# Side-chain changes in a minibinder against ribosomal protein bS16

A loop proline, accompanied by a phenylalanine and a tyrosine, marks the binding site on small ribosomal subunit protein bS16 from Yersinia pseudotuberculosis serotype I. The site also takes in several arginines and one face of a helix.

Target sequence: MVTIRLARGGAKKRPFYQVVVTDSRNARDGRFIERVGFFNPIASGQAEALRLDLDRIEHWIGLGATVSDRVSVLIKDAKKAA

Starting 80-residue minibinder: GPVFPAVVFIDKDGNANAWVLYNASVDEIKKELNLKIGNEIKFLFKDKEYTIRIKSYRIMPDEDDDDNFYLIRISGELVQ

Folding the sequences together gives this model.
């Protein structure tokens, strides 16, 4: 099953999330198919907090990928931002 | 009152959606952030304070990790 989800990186107390396309049956060893963005929940100053490649995300959804709850809500917020 | 670091998105209708990272139990998160519908909570994002009157919230666990890392999305109206 192909899924678009957050993959946590960074330091334990300063996590940084990559938005990744994974195949859950082949996701062992931390491998993923494609990075399609990032979310930095502790972004400060001029640092960019959220970047989503919506064209790539929609491509994978059109092929039947599922989207995790957290990514679904991030997509919604990114599209609605003024 | 306390001001919490967050990422804040303001939509076209003027609604605010704040994302907060918290490493604590669910009970501690609710207490520390005073998460109740109708309460006001202050966030700091990009050197600006946002006061949000809470209309809803979601506490979302880390899918890869069981160590009490949560992303909390707090939705509501800007107080101004």
């Amino acid at each position: 099953m192909v899924t678009i989800r957050l993959a946590r990186g960074g330091a334990k107390k300063r996590p940084f999330y990559q938005v990744v396309v994974t195949d859950s049956r082949n996701a062992r060893d931390g491998r993923f198919i494609e990075r399609v963005g990032f979310f930095n929940p502790i972004a400060s100053g001029q640092a960019e907090a959220l970047r989503l490649d919506l064209d790539r995300i929609e491509h994978w959804i059109g092929l039947g990928a599922t989207v995790s709850d957290r990514v679904s809500v991030l997509i919604k917020d990114a599209k609605k931002a003024a | 009152g306390p001001v919490f670091p967050a990422v804040v998105f303001i939509d076209k209708d003027g609604n605010a959606n704040a994302w907060v990272l918290y490493n604590a139990s669910v009970d501690e998160i609710k207490k520390e952030l005073n998460l109740k519908i109708g309460n006001e909570i202050k966030f700091l994002f990009k050197d600006k304070e946002y006061t949000i009157r809470i209309k809803s919230y979601r506490i979302m666990p880390d899918e890869d990790d069981d160590d009490n890392f949560y992303l909390i999305r707090i939705s509501g109206e800007l107080v101004q």

All structures and outcomes here are computed rather than measured, and are judged at the predicted interface. Each round is compared with the reference, the best design so far, and its changes are discarded unless stated otherwise. Changed residues belong to the binder, and their contact partners to the target.

## Round 1

The variant with Glu63 to Asp, Phe69 to Trp, Leu71 to Asn and Arg73 to Lys is predicted to bind far more weakly than the starting design. In the reference, Glu63 and Arg73 form salt bridges with target Arg5 and Asp77, Phe69 covers Pro15, and Leu71 meets Tyr17, Phe39 and Pro41. The variant cannot be placed reliably, so the cause is unresolved.

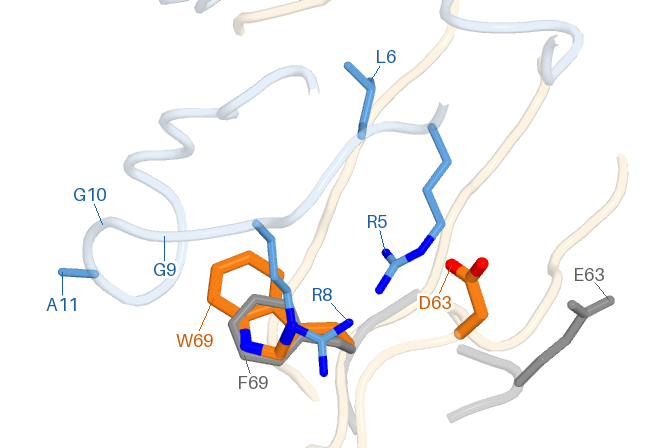
Glu63 to Asp and Phe69 to Trp (old gray, overlaid on the new pose; new orange), with target Arg5 and Arg8 in blue. Throughout, dashed lines are the polar contacts of just the one model drawn; some don't hold up in repeat predictions, and the text doesn't count them.

## Round 2

With Val7 to Trp, Trp19 to Phe, Glu63 to Thr and Arg73 to Ile, predicted binding weakens greatly, and no dependable pose emerges. Phenylalanine and isoleucine cannot supply the former polar bonds to target Asp77, and tryptophan may crowd valine's place against Phe39, Pro41 and Ala49.

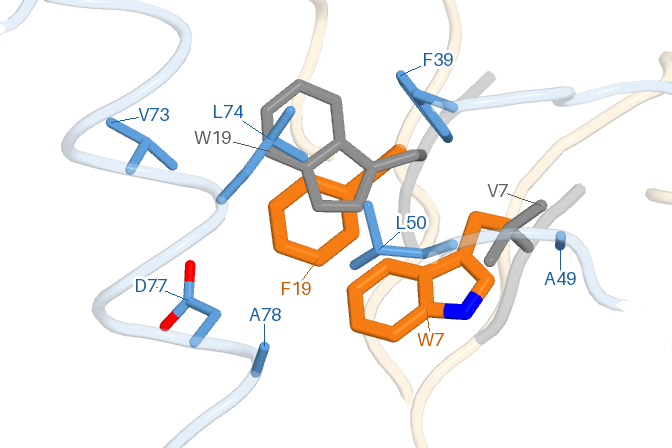
Val7 to Trp and Trp19 to Phe, near target Phe39, Ala49 and Asp77.

## Round 3

If the binder undergoes Leu33 to Phe and Asn68 to Asp, its complex is expected to form about as readily. Neither position holds a steady target contact before or after. The pose shifts, trading contacts such as binder Phe9 on target Leu50 for others such as binder Leu21 on target Tyr17.

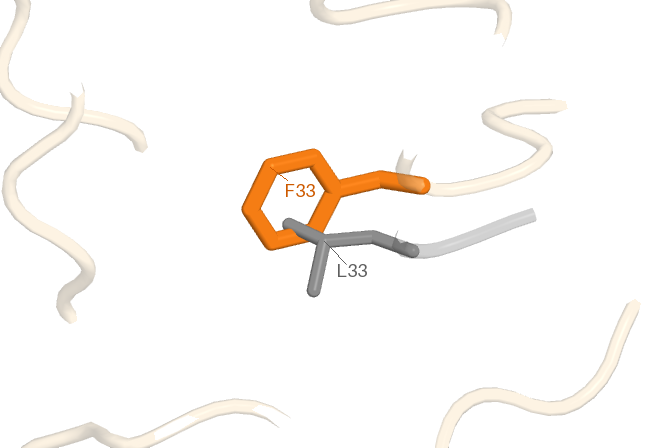
Leu33 to Phe, with no target residue close enough to draw.

## Round 4

What Val7 to Thr, Trp19 to Tyr, Leu21 to Asn and Arg73 to Lys do to predicted binding is weaken it sharply. The original side chains cover target Pro15, Phe39, Pro41 and Val73 and bond to Asp77. Altering so much of this face may be too costly, though no trustworthy pose shows how.

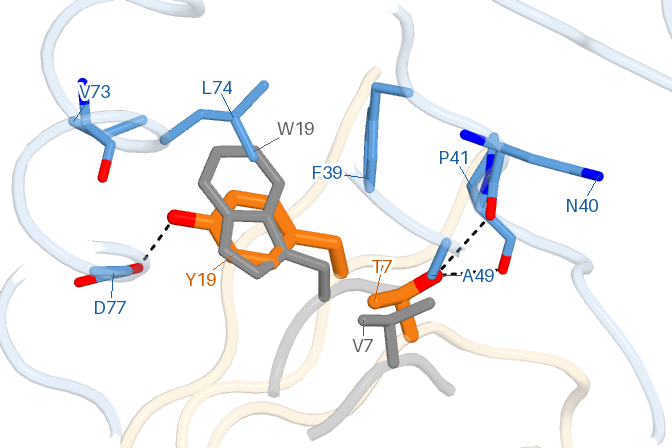
Trp19 to Tyr and Val7 to Thr, near target Phe39, Pro41 and Asp77.

## Round 5

The variant with Val7 to Thr, Arg58 to Glu and Asp65 to Glu is a far stronger predicted binder and becomes the reference. Threonine, similar in shape to valine, keeps the packing against target Phe39, Pro41 and Ala49 and adds side-chain and backbone hydrogen bonds to the Pro41 backbone.

Position 58 gives up its salt bridge to target Asp69, and Glu65 rests against Arg8 without the former salt bridge. The new hydrogen bonds plausibly help, as may extra negative charge near a basic site, but the effects are not separated.

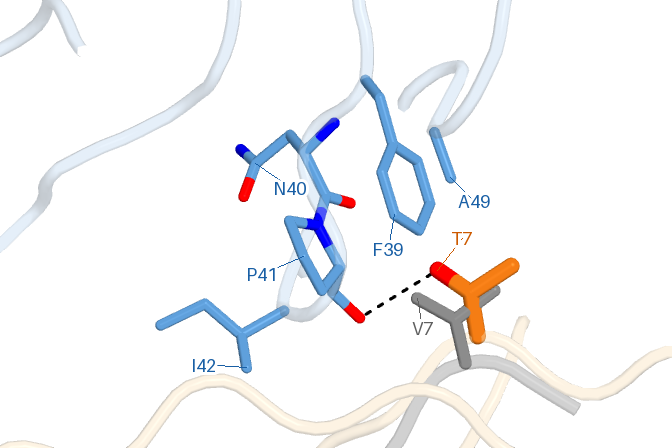
Val7 to Thr, beside target Phe39, Pro41 and Ala49.

## Round 6

With Thr7 to Val, Val20 to Met, Leu21 to Asn and Ser25 to Lys, modelled binding weakens. Valine loses both hydrogen bonds to target Pro41, a likely cost, while Asn21 leaves Pro41 and hydrogen-bonds to Tyr17. Positions 20 and 25 make little or no contact.

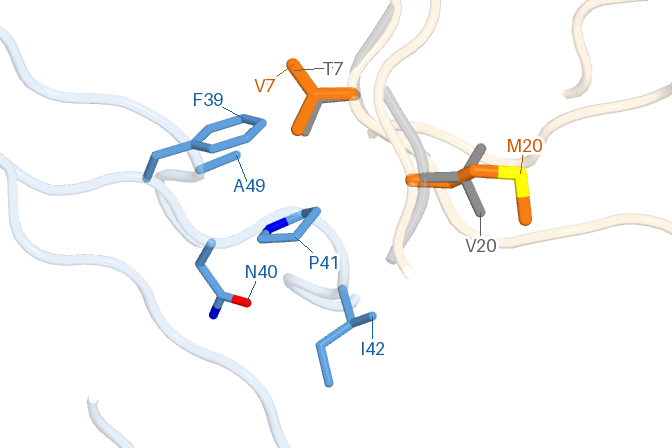
Thr7 to Val and Val20 to Met, near target Phe39 and Pro41.

## Round 7

If the binder undergoes Met60 to Tyr and Leu71 to Phe, the complex is expected to form less readily. Position 60 still lies against target Arg70, and Phe71 adds Leu6, Phe39 and Arg70 to leucine's partners. However, binder Pro61 loses its backbone hydrogen bond to Arg70, suggesting that the larger rings disturb the surrounding fit.

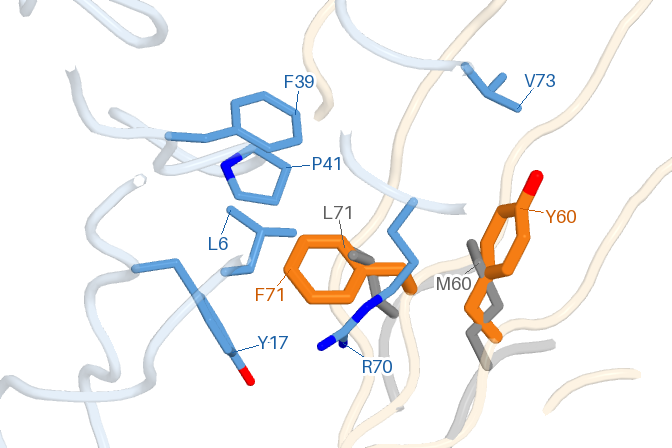
Leu71 to Phe and Met60 to Tyr, near target Tyr17, Phe39 and Arg70.

## Round 8

What Asn17 to Lys, Leu21 to Ile, Asp64 to Gln and Asp67 to Tyr do to computed binding is probably weaken it. Lys17 stays against target Asp77, and Ile21 gains Ile42. The aspartates' salt bridges to Arg5 and Arg8 disappear, and a hydrogen bond from Gln64 to the Arg8 backbone may not compensate.

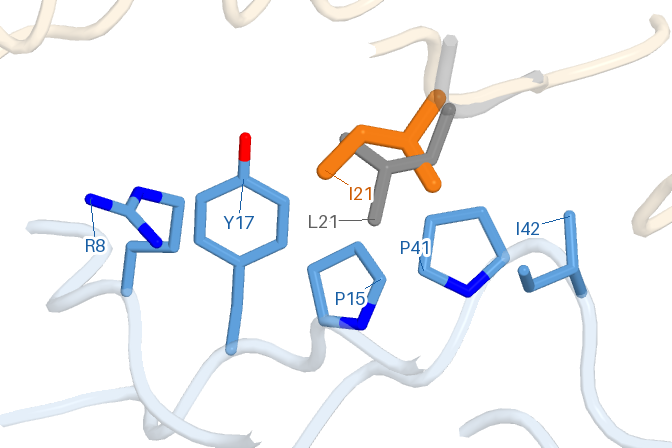
Leu21 to Ile, beside target Pro15, Tyr17, Pro41 and Ile42.

## Round 9

The variant with Trp19 to Tyr, Val20 to Leu and Glu32 to Met is a slightly weaker predicted binder than the reference. Tyrosine retains packing on target Phe39 and Leu74 and a hydrogen bond to Asp77, which may explain the small cost. Position 20 only grazes Pro41, and position 32 has no steady partner.

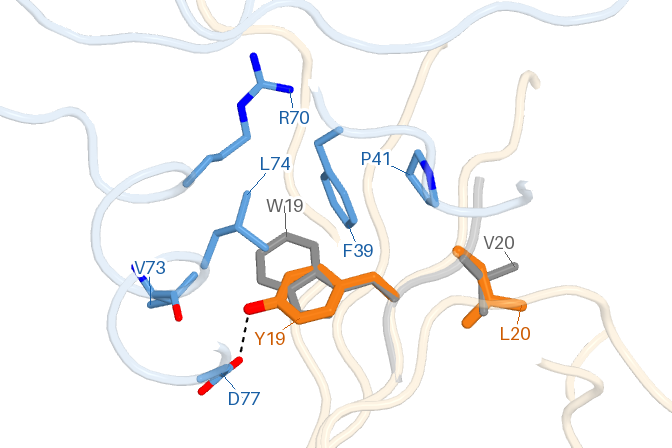
Trp19 to Tyr and Val20 to Leu, near target Phe39, Leu74 and Asp77.

## Round 10

With Asp11 to Tyr, Lys46 to Tyr and Asp64 to Trp, predicted binding weakens. Tyr11 newly reaches target Ala81, and Trp64 spreads over Ser24, Ala27 and Arg28. These gains apparently fail to offset losses that include the Asp64 salt bridge to Arg5 and the Lys46 backbone hydrogen bond to Gln46.

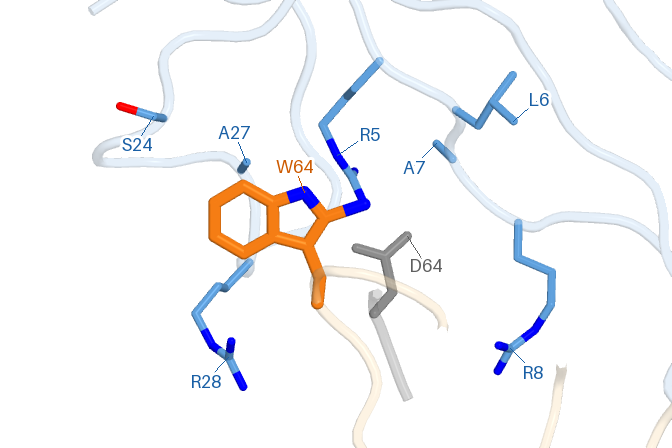
Asp64 to Trp, near target Arg5, Ser24, Ala27 and Arg28.

## Round 11

If the binder undergoes Leu21 to Asn, Asn23 to Glu, Leu33 to Phe and Ile54 to Leu, the complex is expected to form slightly more readily. All four are carried forward. Asn21 replaces packing on target Pro15 with a hydrogen bond to its backbone, while staying against Tyr17 and Pro41. Glu23 gains a salt bridge to Lys13. Either bond may contribute, whereas positions 33 and 54 have no steady partners.

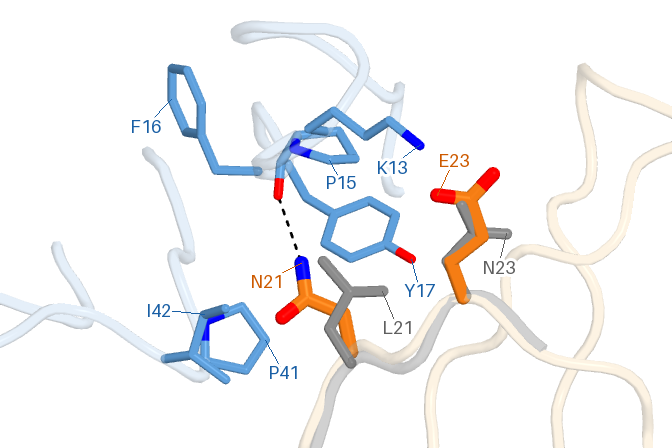
Leu21 to Asn and Asn23 to Glu, near target Lys13, Pro15 and Tyr17.

## Round 12

What Thr7 to Pro, Phe9 to Trp, Glu65 to Asp and Phe69 to Glu do to modelled binding is weaken it greatly. Proline, lacking both hydroxyl and backbone NH, loses the hydrogen bonds to target Pro41. In a shifted pose, Trp9 leaves Leu50, Leu74 and Ala78, and Asp65 leaves Arg8. Glu69 bonds to Arg8 and Tyr17 but no longer covers Pro15, so lost nonpolar packing may add to the cost.

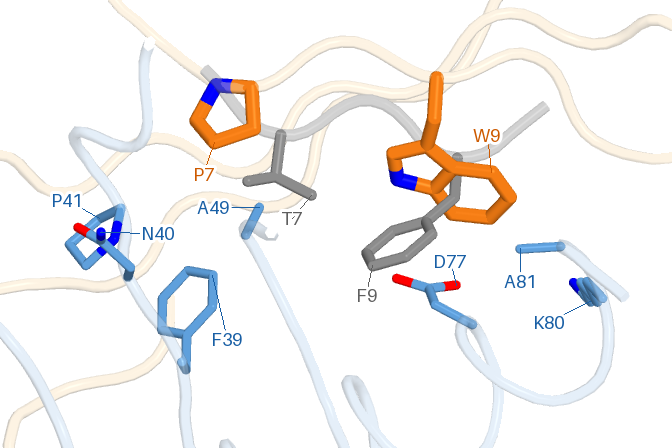
Phe9 to Trp and Thr7 to Pro, near target Pro41, Asp77 and Ala81.

## Round 13

The variant with Trp19 to Tyr, Pro61 to Asp, Phe69 to Leu and Arg73 to Lys is a far weaker predicted binder, with no reliable placement. Tyr19 costs little in round 9, which points toward the other changes or their combination. In the reference, Pro61 bonds to target Arg70, Phe69 covers Arg8 and Pro15, and Arg73 pairs with Asp77.

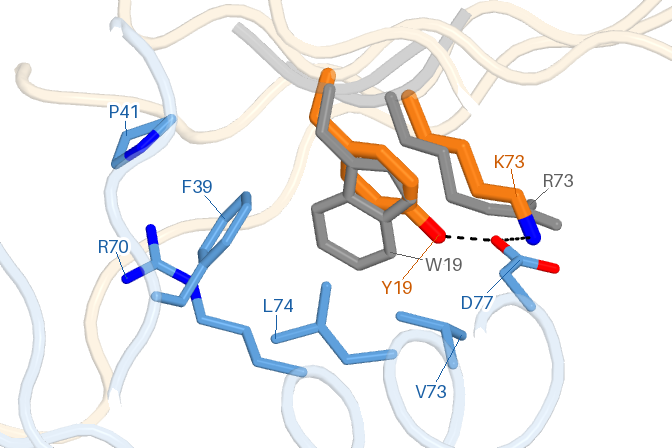
Trp19 to Tyr and Arg73 to Lys, near target Phe39, Val73 and Asp77.

## Round 14

With Pro2 to Lys, Thr7 to Ala, Val20 to Ala and Asn21 to Val, computed binding weakens sharply. Ala7 keeps only target Phe39, and Val21 packs against Pro15 without hydrogen-bonding to it. Positions 2 and 20 make little or no contact, so the losses at 7 and 21 are the likelier cause.

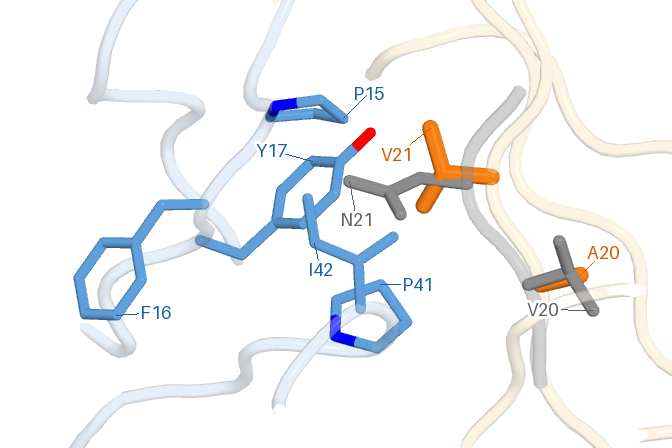
Asn21 to Val and Val20 to Ala, near target Pro15, Tyr17 and Pro41.

## Round 15

If the binder undergoes Ile10 to Leu and Leu71 to Val, the complex is expected to form far less readily. In the reference, Ile10 only brushes target Ala81, while Leu71 rests on Tyr17. Valine may be too short, but the pose is uncertain and these contacts do not explain so large a loss.

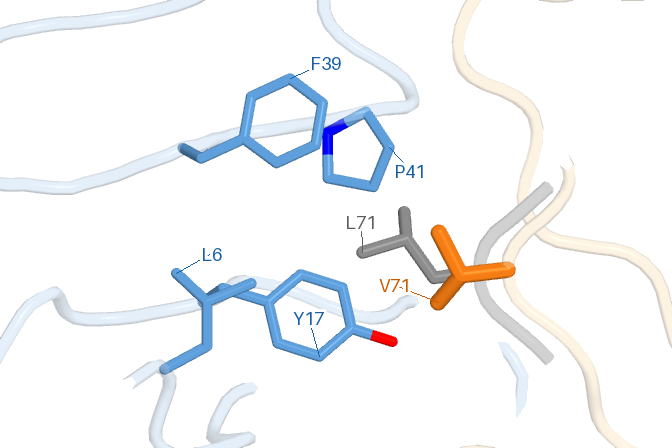
Leu71 to Val, near target Leu6, Tyr17, Phe39 and Pro41.

## Round 16

What Thr7 to Val, Asn21 to Leu, Asp47 to Gly and Glu65 to Tyr do to predicted binding is weaken it. Val7 and Leu21 offer only packing in place of hydrogen bonds to target Pro41 and Pro15, a plausible cause. Gly47 nearly loses touch with Gly45, and Tyr65 remains on Arg8.

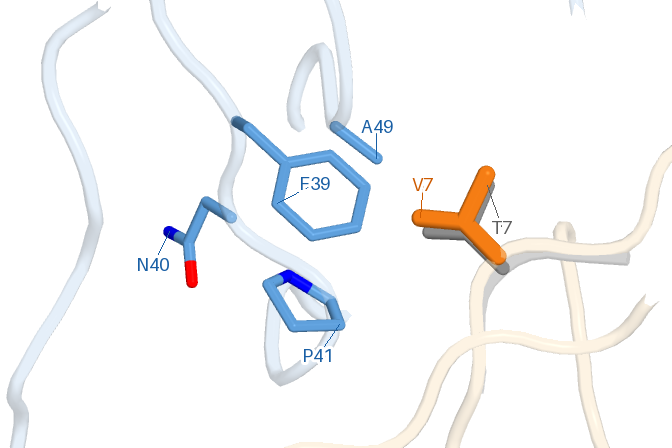
Thr7 to Val, beside target Phe39, Pro41 and Ala49.

## Round 17

The variant with Asn68 to Asp and Glu77 to Ile is a stronger predicted binder and becomes the reference. Neither position contacts the target steadily before or after, and binder Glu23 loses its salt bridge to target Lys13. The contacts do not explain the gain.

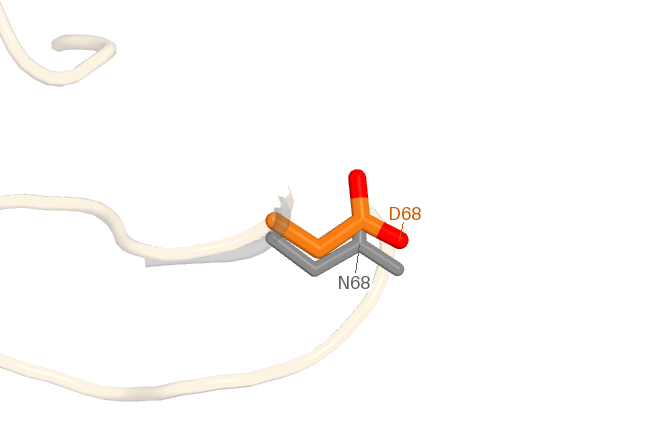
Asn68 to Asp, with no target residue near enough to show.

## Round 18

With Pro61 to Glu, Glu63 to Gln and Arg73 to Thr, modelled binding weakens greatly, leaving no credible pose. In the reference, Pro61 hydrogen-bonds to target Arg70, Glu63 pairs with Arg5 and Arg70, and Arg73 pairs with Asp77. Neutral replacements cannot keep those salt bridges, and removing proline may loosen the adjoining loop.

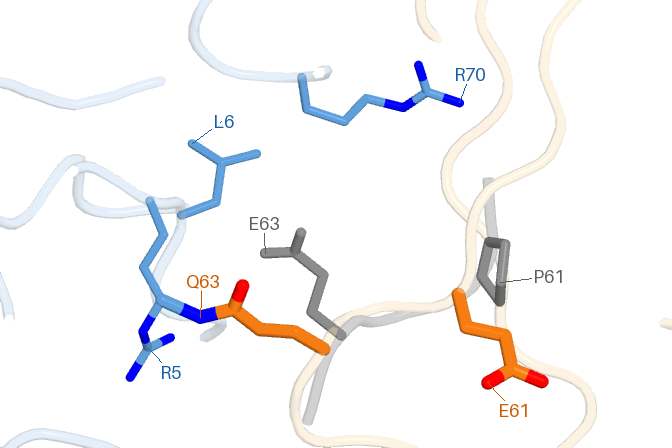
Glu63 to Gln and Pro61 to Glu, near target Arg5, Leu6 and Arg70.

## Round 19

If the binder undergoes Thr7 to Val, Asn21 to Leu and Glu65 to Tyr, the complex is expected to form less readily. Tyr65 stays against target Arg8, but the hydrogen bonds to Pro41 and Pro15 vanish again. This echoes round 16 with binder Asp47 intact, supporting a role for those bonds.

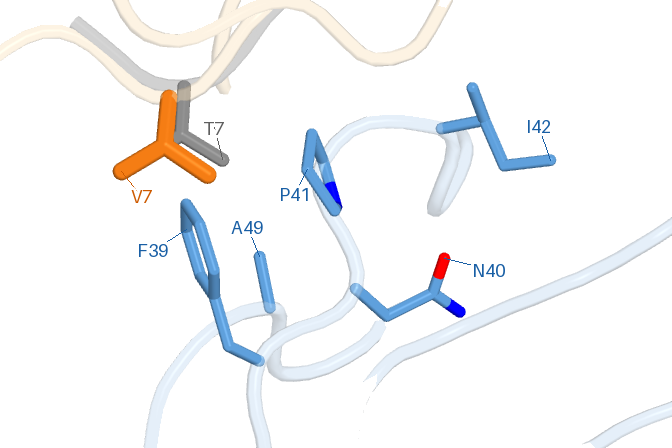
Thr7 to Val, beside target Phe39, Pro41 and Ile42.

## The final design

The best design comes from round 17 and is predicted to bind far more strongly than the start. It combines the changes of rounds 5, 11 and 17.

Final sequence: GPVFPATVFIDKDGNANAWVNYEASVDEIKKEFNLKIGNEIKFLFKDKEYTIRLKSYEIMPDEDEDDDFYLIRISGILVQ

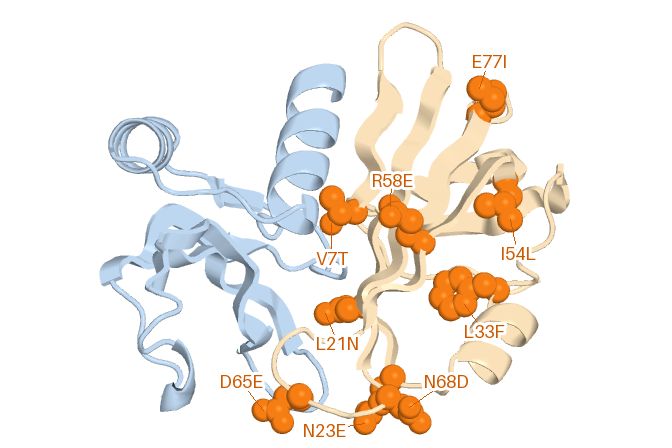
The final complex, with the target pale blue, the binder pale orange and side chains that differ from the start as orange spheres.

## What this target wants from a binder

The predictions favor small polar side chains that both pack and hydrogen-bond to the target backbone: Thr7 at target Pro41 and, less certainly, Asn21 at target Pro15. Around them, binder Phe9 and Trp19 supply aromatic packing on the target helix, Phe69 covers target Arg8 and Pro15, and Leu71 meets target Tyr17.

They also favor complementary charge, with an acidic binder loop at positions 62 to 67 facing target Arg5, Arg8 and Arg70, and binder Arg73 paired with target Asp77. Every variant replacing Arg73, even with lysine, lacks a reliable pose.

The predictions disfavor nonpolar replacements for binder Thr7, smaller or bulkier residues at Leu71, and exchanging the loop's salt bridges for added bulk. Because every round combines changes, these preferences for individual positions remain inferences.